Shaping a minibinder against an archaeal DUF424 protein

Close to the end of the target's chain, on a loop, sits a phenylalanine whose ring is surrounded by side chains from two helices of the starting binder. The target is a DUF424 family protein from Archaea, possibly just one domain of it, and the binder is a helical miniprotein of 77 residues. Every structure here is computed, and every effect on binding is a prediction rather than a measurement.

Target sequence: MFILKIHKADNSQVVSVCDSDIVGKVFEEKGIVLDISKSFYSGKEKAIDDVISAISASGSAIIIGNTITAELEKRGIISESHISSIAGQRYAMIFRL

Starting binder: GREEEREFRRRKREFLREILDILEGRRSIGDAPPVMAEFRDVIRRDPELREVYRLYRSVRSPAERRRLARKIKRLLQ

The two are predicted to dock like this:
Amino acid sequence: MFILKIHKADNSQVVSVCDSDIVGKVFEEKGIVLDISKSFYSGKEKAIDDVISAISASGSAIIIGNTITAELEKRGIISESHISSIAGQRYAMIFRL
Amino acid sequence: GREEEREFRRRKREFLREILDILEGRRSIGDAPPVMAEFRDVIRRDPELREVYRLYRSVRSPAERRRLARKIKRLLQ
Repeated sequence: MFILKIHKADNSQVVSVCDSDIVGKVFEEKGIVLDISKSFYSGKEKAIDDVISAISASGSAIIIGNTITAELEKRGIISESHISSIAGQRYAMIFRL
Repeated sequence: GREEEREFRRRKREFLREILDILEGRRSIGDAPPVMAEFRDVIRRDPELREVYRLYRSVRSPAERRRLARKIKRLLQ
């Protein structure tokens, strides 16, 4: 299962999603930081289909975790070339301009 | 007018500083999509910012991160 949070900024939405088992952690490697210590505190547990719907509706996303990235890659939502890693955690970003 | 140009330059510099902070580890990489969304209007209008946006999306290595950070620092001078 996954934890989903929607962030609204002026005229846009960004979806944040992570594997539920890494919520509350901070990952740091080679001078970059991926901090999810408080990002998902108010997030909701969602199955993969709800996650996909939210990403599609938003167009912008931060996707964190080895399970969620594998699921989205398998379904063609993200590609391997767009997946990065930090301290053993895979992540991907979808940007909409 | 002159005031609109000054505001645009202020927002351009603000965007660049926020991306630089992320690239140099002072802010979480998870902040990048919200920052890009917040500054979408200035990014669309400015070829230099569009290039920064494109480069950020393609960065994969520490060397590429340092190279982009140096580029941003030059733009901020």

That phenylalanine is the target's Phe95. The site runs from the target's terminal Leu97, across Phe95 and Met93, to a strand carrying Ile32 through Asp35. Each round mutates the binder and compares the variant with the incumbent, the best design so far.

Before Ile29→Ser/Arg65→Met goes on an order sheet, is it predicted to hurt binding? Result: Yes, badly, and the starting design stays. The binder's Ile29, in helix 2, nestles against the target's Leu34, Tyr91 and Met93 while forming a backbone hydrogen bond with target Val33. Binder Arg65, in helix 4, rests on target Ile32. The variant has no reliable docked position. Serine is probably too small and polar for that greasy patch, though either mutation could be responsible.

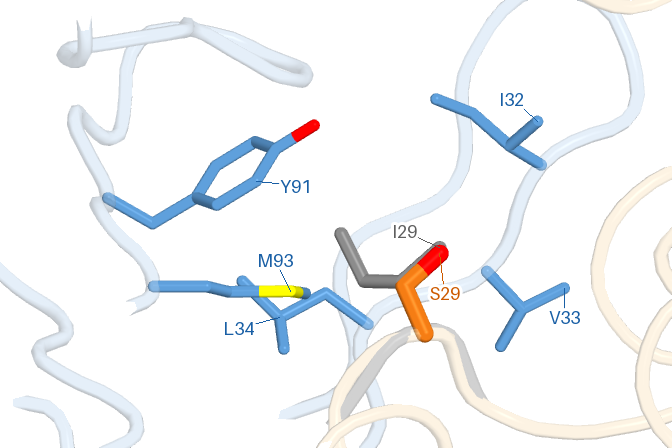
Ile29→Ser laid onto the earlier pose near target Leu34, Tyr91 and Met93, with the old side chain gray, the new one orange and target residues blue. These views use one predicted model apiece and draw its polar contacts as dashes; some don't hold up in repeat predictions, and the text doesn't count them.

Does Leu23→Pro/Glu24→Asn leave predicted binding increased, decreased or unchanged? Result: Sharply decreased, so it is dropped. Both helix 1 residues only graze the target around Gly31, yet the variant finds no convincing fit. Proline cannot donate a helical hydrogen bond, so it may distort the approach to binder Gly25, whose backbone pairs with target Gly31.

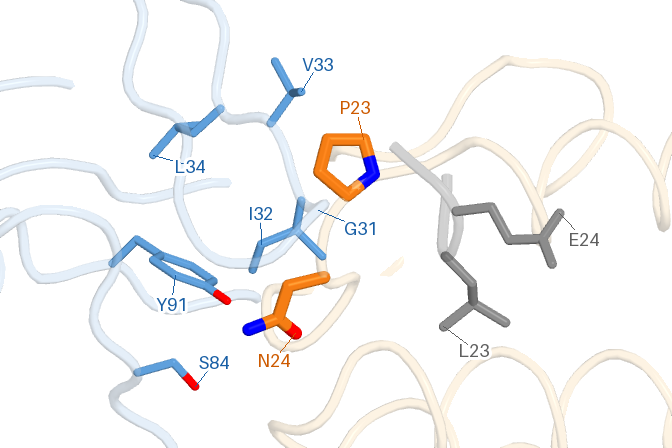
Leu23→Pro/Glu24→Asn laid onto the earlier pose near target Gly31 and Ile32.

How is modelled binding affected by Ile29→Phe/Tyr53→Glu? Result: Very negatively, and the incumbent holds. Binder Tyr53, in helix 3, lies against target Phe95 and Leu97. Glutamate offers a charge to that nonpolar pair, while phenylalanine may overfill the space isoleucine occupied. With the complex left uncertain, neither explanation can be singled out.

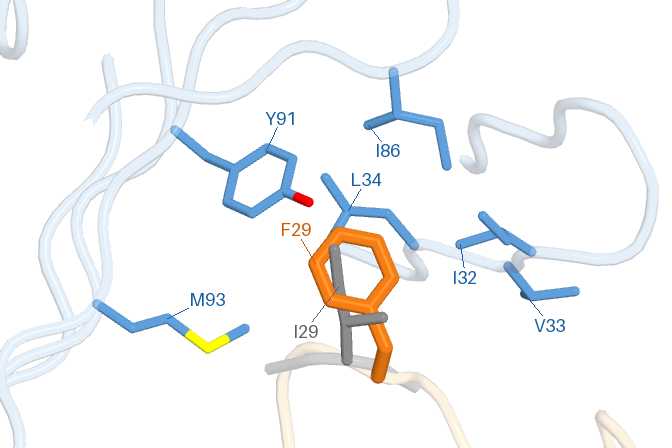
Ile29→Phe near target Leu34, Tyr91 and Met93.

Would Glu24→Asp/Ile29→Tyr be a predicted step backward? Result: Yes, a long one, and it is discarded. Again no dependable complex emerges. Binder Glu24 hardly reaches the target, which makes position 29 the likelier cause. Serine and both aromatic replacements have now fared poorly there, suggesting a need for isoleucine's size and shape, although each came with a second mutation.

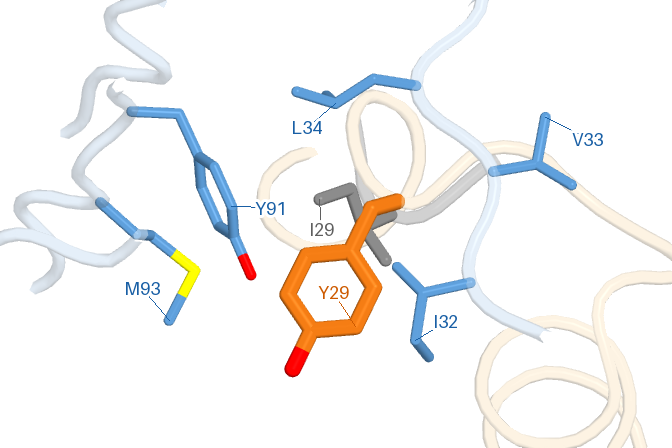
Ile29→Tyr near target Val33, Leu34, Tyr91 and Met93.

Should the binder be expected to bind better or worse after Arg57→Ile/Arg60→Thr? Result: Worse, so both arginines stay. At binder position 57, in helix 3, isoleucine still leans on target Phe95. In the following loop, Thr60 touches target His82 but gives up arginine's hydrogen bond to the target's Ser81 backbone, probably for lack of reach. Contacts shift elsewhere too: binder Tyr53 gains a hydrogen bond to Phe95's backbone, while binder Ile29 leaves target Met93.

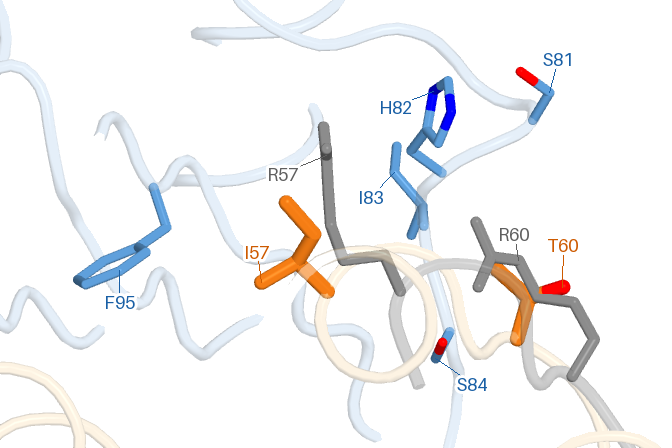
Arg57→Ile/Arg60→Thr near target Ser81, His82 and Phe95.

If we ordered Arg40→His/Arg44→Lys, would we expect binding to suffer? Result: Yes, and the incumbent remains. These helix 2 arginines hold the target's tail, with Arg40 hydrogen bonding to the backbone of Arg96, Arg44 to that of Leu97, and both lying against Leu97. Histidine and lysine merely brush that leucine. Lysine keeps the positive charge, so arginine's length and broad hydrogen-bonding tip may be what suits this spot.

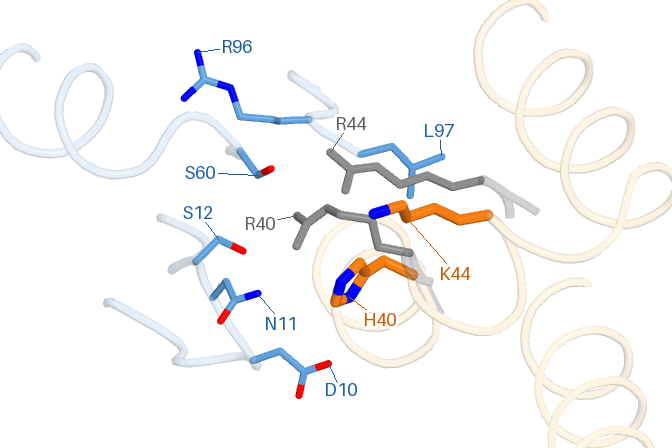
Arg40→His/Arg44→Lys near target Arg96 and Leu97.

Is the computed effect of Ile43→Met/Arg44→Gln an increase, a decrease or no change? Result: A decrease, and it is set aside. Binder Met43, in helix 2, covers target Leu97 as isoleucine did. Gln44 loses the hydrogen bond to Leu97 and most of the contact, and a new bond from binder Tyr53 to target Phe95 does not rescue the design. The bond lost at position 44 is a plausible cause, as it was with lysine.

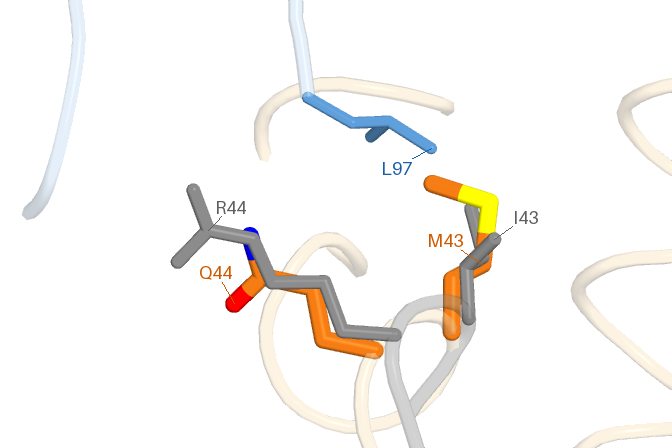
Ile43→Met/Arg44→Gln beside target Leu97.

What does Tyr53→Trp/Arg65→Lys do to predicted binding? Result: It weakens it greatly, so neither mutation is kept. Binder Lys65 still rests on target Ile32, but Trp53 retains only Leu97 and lets go of the target's Phe95. The binder's Pro33 and Pro34 also lose target Ala61 and Val14, respectively. The larger ring may fit poorly enough to shift the binder.

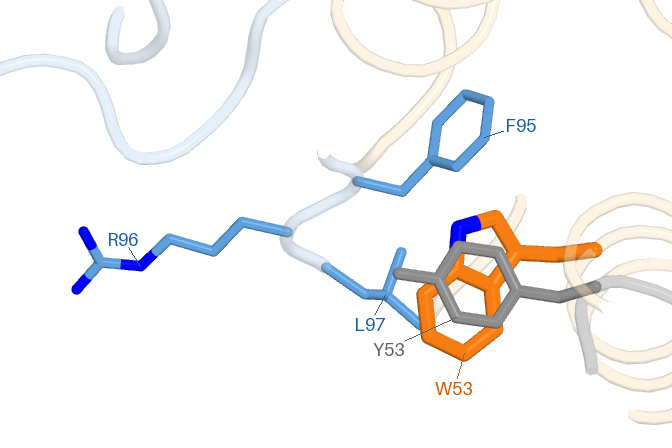
Tyr53→Trp near target Phe95 and Leu97.

Would Tyr53→Arg/Arg60→Gln set the binder back in the predictions? Result: Yes, a long way, and the starting design stands. Binder Arg53 makes no lasting contact, Gln60 only skims target Ser81, and binder Ile43 comes off target Leu97. Each replacement of Tyr53 has accompanied a large loss, which suggests that its ring suits the surface formed by Phe95 and Leu97.

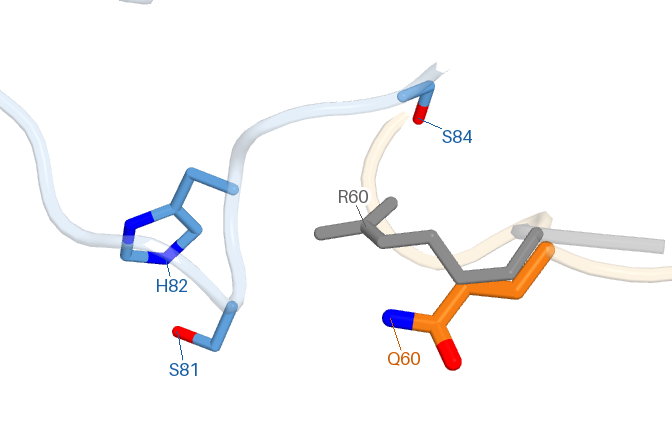
Arg60→Gln near target Ser81, His82 and Ser84.

Is binding predicted to be better or worse after Ser28→Arg/Arg57→Glu? Result: Much worse, so it goes no further. Binder Ser28, in the loop before helix 2, sits against target Asp35 and hydrogen bonds to its backbone. Arginine next to aspartate sounds attractive, but the variant has no trustworthy placement. A long side chain may be unable to make serine's close-range bond, and glutamate at 57 may be a poor neighbor for target Phe95.

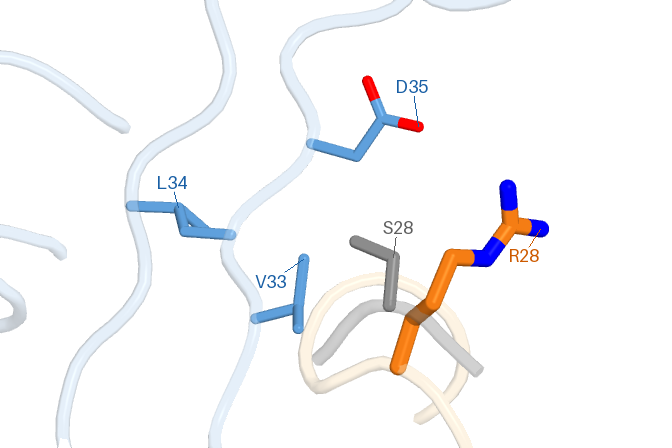
Ser28→Arg near target Val33, Leu34 and Asp35.

Before ordering Met36→Phe/Tyr56→Phe, should we expect it to hurt binding? Result: No, it is predicted to help, and it becomes the incumbent. In helix 2, binder Phe36 takes over methionine's contact with target Phe95, putting ring against ring. In helix 3, position 56 moves from Phe95 to target Met93. The binder's Ala37 and Arg40 now reach Phe95 and Tyr53 bonds to its backbone, while binder Ala32 and Pro33 withdraw from it. Better packing around this ring may explain the gain, but the credit belongs to the pair.

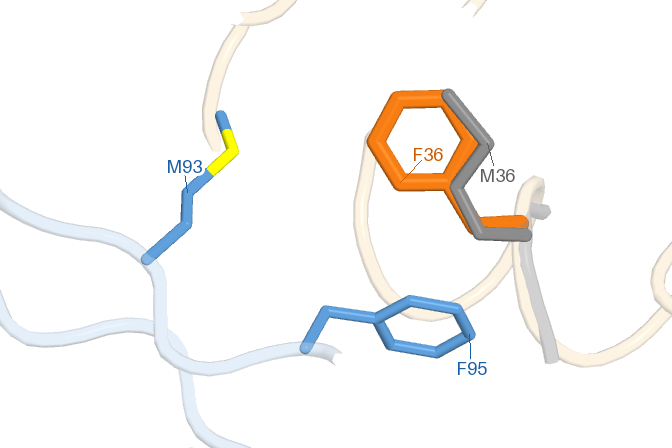
Met36→Phe near target Met93 and Phe95.

How should Pro33→Leu/Arg57→Lys be classed for predicted binding: increased, decreased or unchanged? Result: Decreased, and the incumbent is retained. Binder Pro33, in helix 2, touches target Ile62 and Met93, and leucine extends that to Val14, Ala61 and Phe95. Meanwhile binder Arg57, which in this incumbent hydrogen bonds to the backbones of target Met93 and Phe95, becomes a lysine with no stable contact. Losing those bonds or proline's rigidity may outweigh the wider packing.

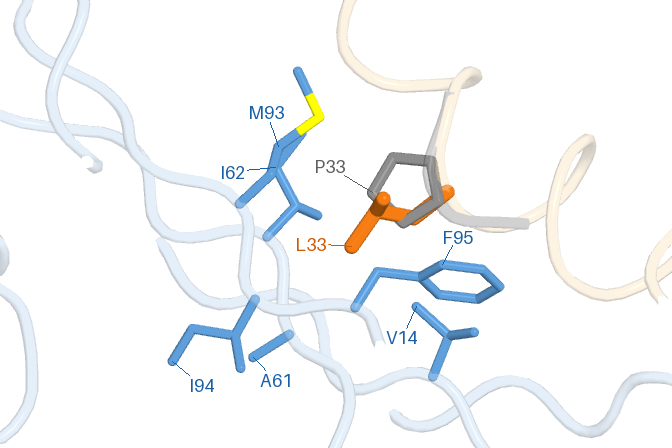
Pro33→Leu among target Val14, Ala61, Ile62, Met93 and Phe95.

How does modelled binding respond to Pro33→Tyr/Arg57→Val? Result: Very negatively, and it is rejected. Binder Tyr33 spreads over the target's Val14, Ser60, Ala61, Ile62 and Phe95 and bonds to the backbones of Ala61 and Ile94. But binder Val57 has no persistent partner, Ala37 leaves target Phe95, and Arg44 loses its bond to target Leu97. The bulky ring may be prying neighboring parts of the interface apart.

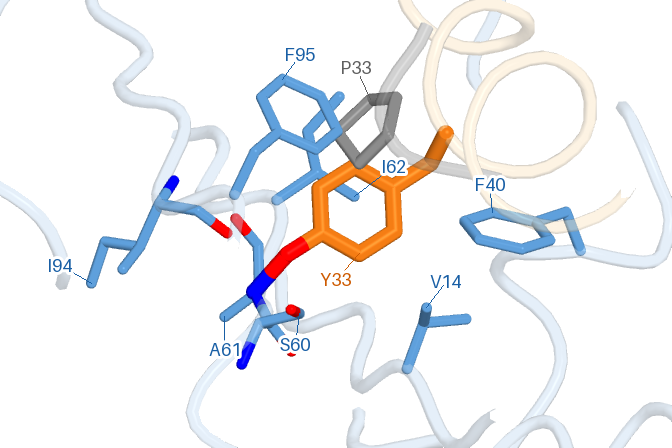
Pro33→Tyr near target Val14, Ser60, Ala61, Ile62, Ile94 and Phe95.

Would Pro34→Met/Arg57→Lys be a step backward? Result: No, a predicted step forward, and it takes over as incumbent. Binder Pro34, in helix 2, touches only target Val14, whereas the long, flexible methionine also reaches His7 and Phe40. Binder Lys57 trades arginine's backbone bonds for packing against target Phe95. Binder Pro33 picks up Val14, and Phe56 loses target Met93. The same lysine appeared in a losing pair, so methionine is the likelier source of the gain, though it is never tested alone.

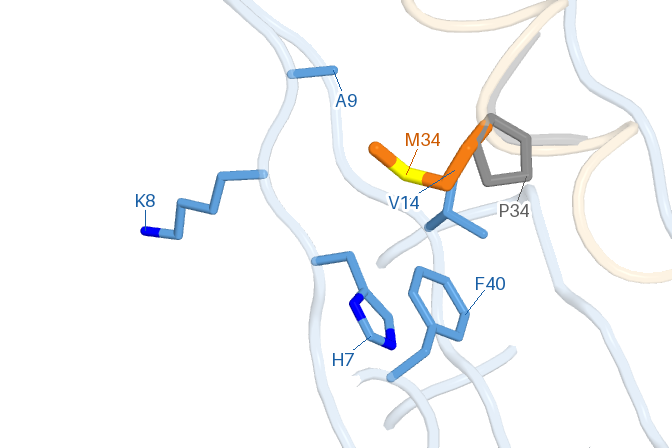
Pro34→Met near target His7, Val14 and Phe40.

Would the binder be expected to bind better or worse after Phe8→Leu/Glu38→Ser? Result: Neither, it should be similar, so the incumbent stays. Binder position 8, in helix 1, makes no regular contact with either side chain. Position 38, in helix 2, just brushes target Ala9 and Asp10 before and after. Binder Met34 adds a contact with Ala9, to no evident benefit.

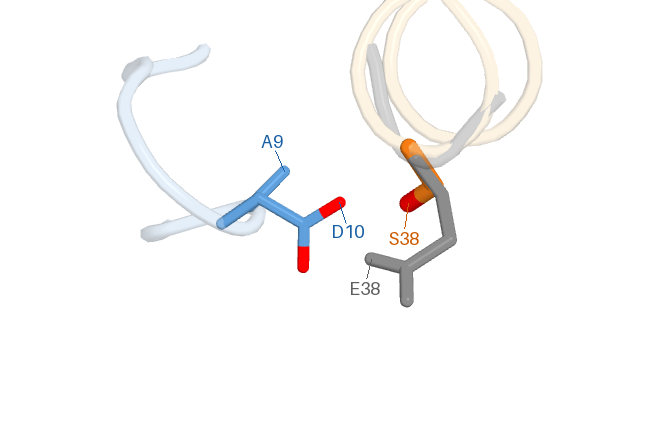
Glu38→Ser near target Ala9 and Asp10.

If Ile43→Val/Ala63→Arg went on the order sheet, would predicted binding suffer? Result: No, it is essentially neutral, and it is not carried forward. Valine, a smaller branched side chain, still meets target Leu97. Binder position 63, in helix 4, stays clear of the target, and the loss of binder Pro33's contact with target Val14 appears to cost little.

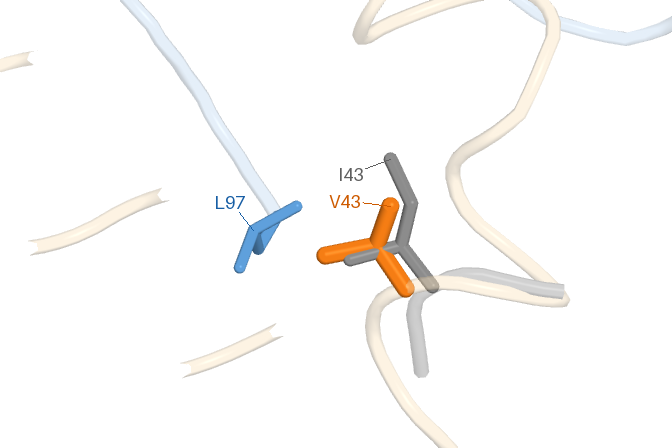
Ile43→Val beside target Leu97.

Does Gly30→Tyr/Ile43→Phe increase predicted binding, decrease it or leave it unchanged? Result: It decreases it, and the incumbent holds. Binder Gly30, in helix 2, scarcely meets the target. Tyrosine there hydrogen bonds to target His7 and Ser16 and presses against Ile36, Ser39, Phe40, Ile62 and Ile64, while binder Phe43 keeps hold of target Leu97. However, binder Met34 loses target Phe40, Pro33 loses target Val14, and Arg40 loses a bond to target Ser12. The new bulk may displace useful contacts, but the structure does not settle which mutation is responsible.

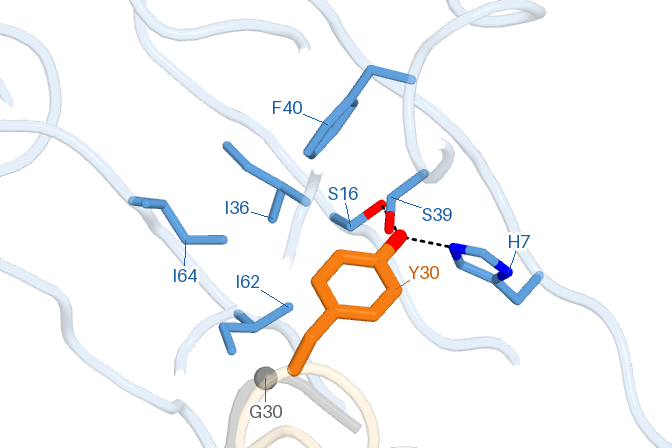
Gly30→Tyr among target His7, Ser16, Ile36, Ser39, Phe40, Ile62 and Ile64.

The best design overall carries Pro34→Met/Met36→Phe/Tyr56→Phe/Arg57→Lys. It is predicted to bind far better than the starting design, with a confidently modelled interface.

Final binder: GREEEREFRRRKREFLREILDILEGRRSIGDAPMVFAEFRDVIRRDPELREVYRLFKSVRSPAERRRLARKIKRLLQ

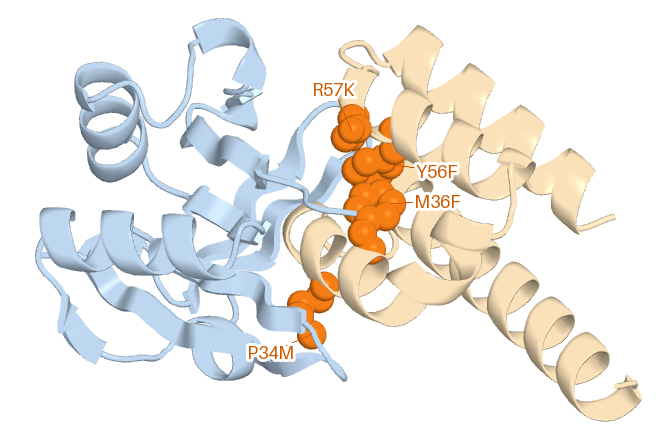
The final complex, with the target pale blue, the binder pale orange and the side chains that differ from the start shown as orange spheres.

What the predictions favor is nonpolar packing held in place by hydrogen bonds to the target's backbone, with the caution that every mutation was tried as part of a pair. The target's Phe95 is best served by binder Phe36 and Tyr53, with Lys57 alongside. Phe56 arrived in a winning pair but has no steady contact in the final complex. Target Leu34, Tyr91 and Met93 favor isoleucine at binder position 29, and target His7, Val14 and Phe40 suit a long, flexible methionine at 34.

At the edges, the target's tail favors binder Arg40 and Arg44, plus isoleucine or valine at 43. The strand at the other end pairs with the backbones of binder Gly25 and Ile29 and takes a hydrogen bond from the small Ser28, while binder Arg60 reaches target Ser81 and Ser84.

The predictions argue against proline near the end of the binder's first helix, serine or aromatic rings at 29, a charge or a larger ring at 53, and shorter substitutes for the arginines at 40, 44 and 60. They also discourage bulk at binder positions 30 and 33, where larger side chains touched more of the target yet came with weaker predicted binding.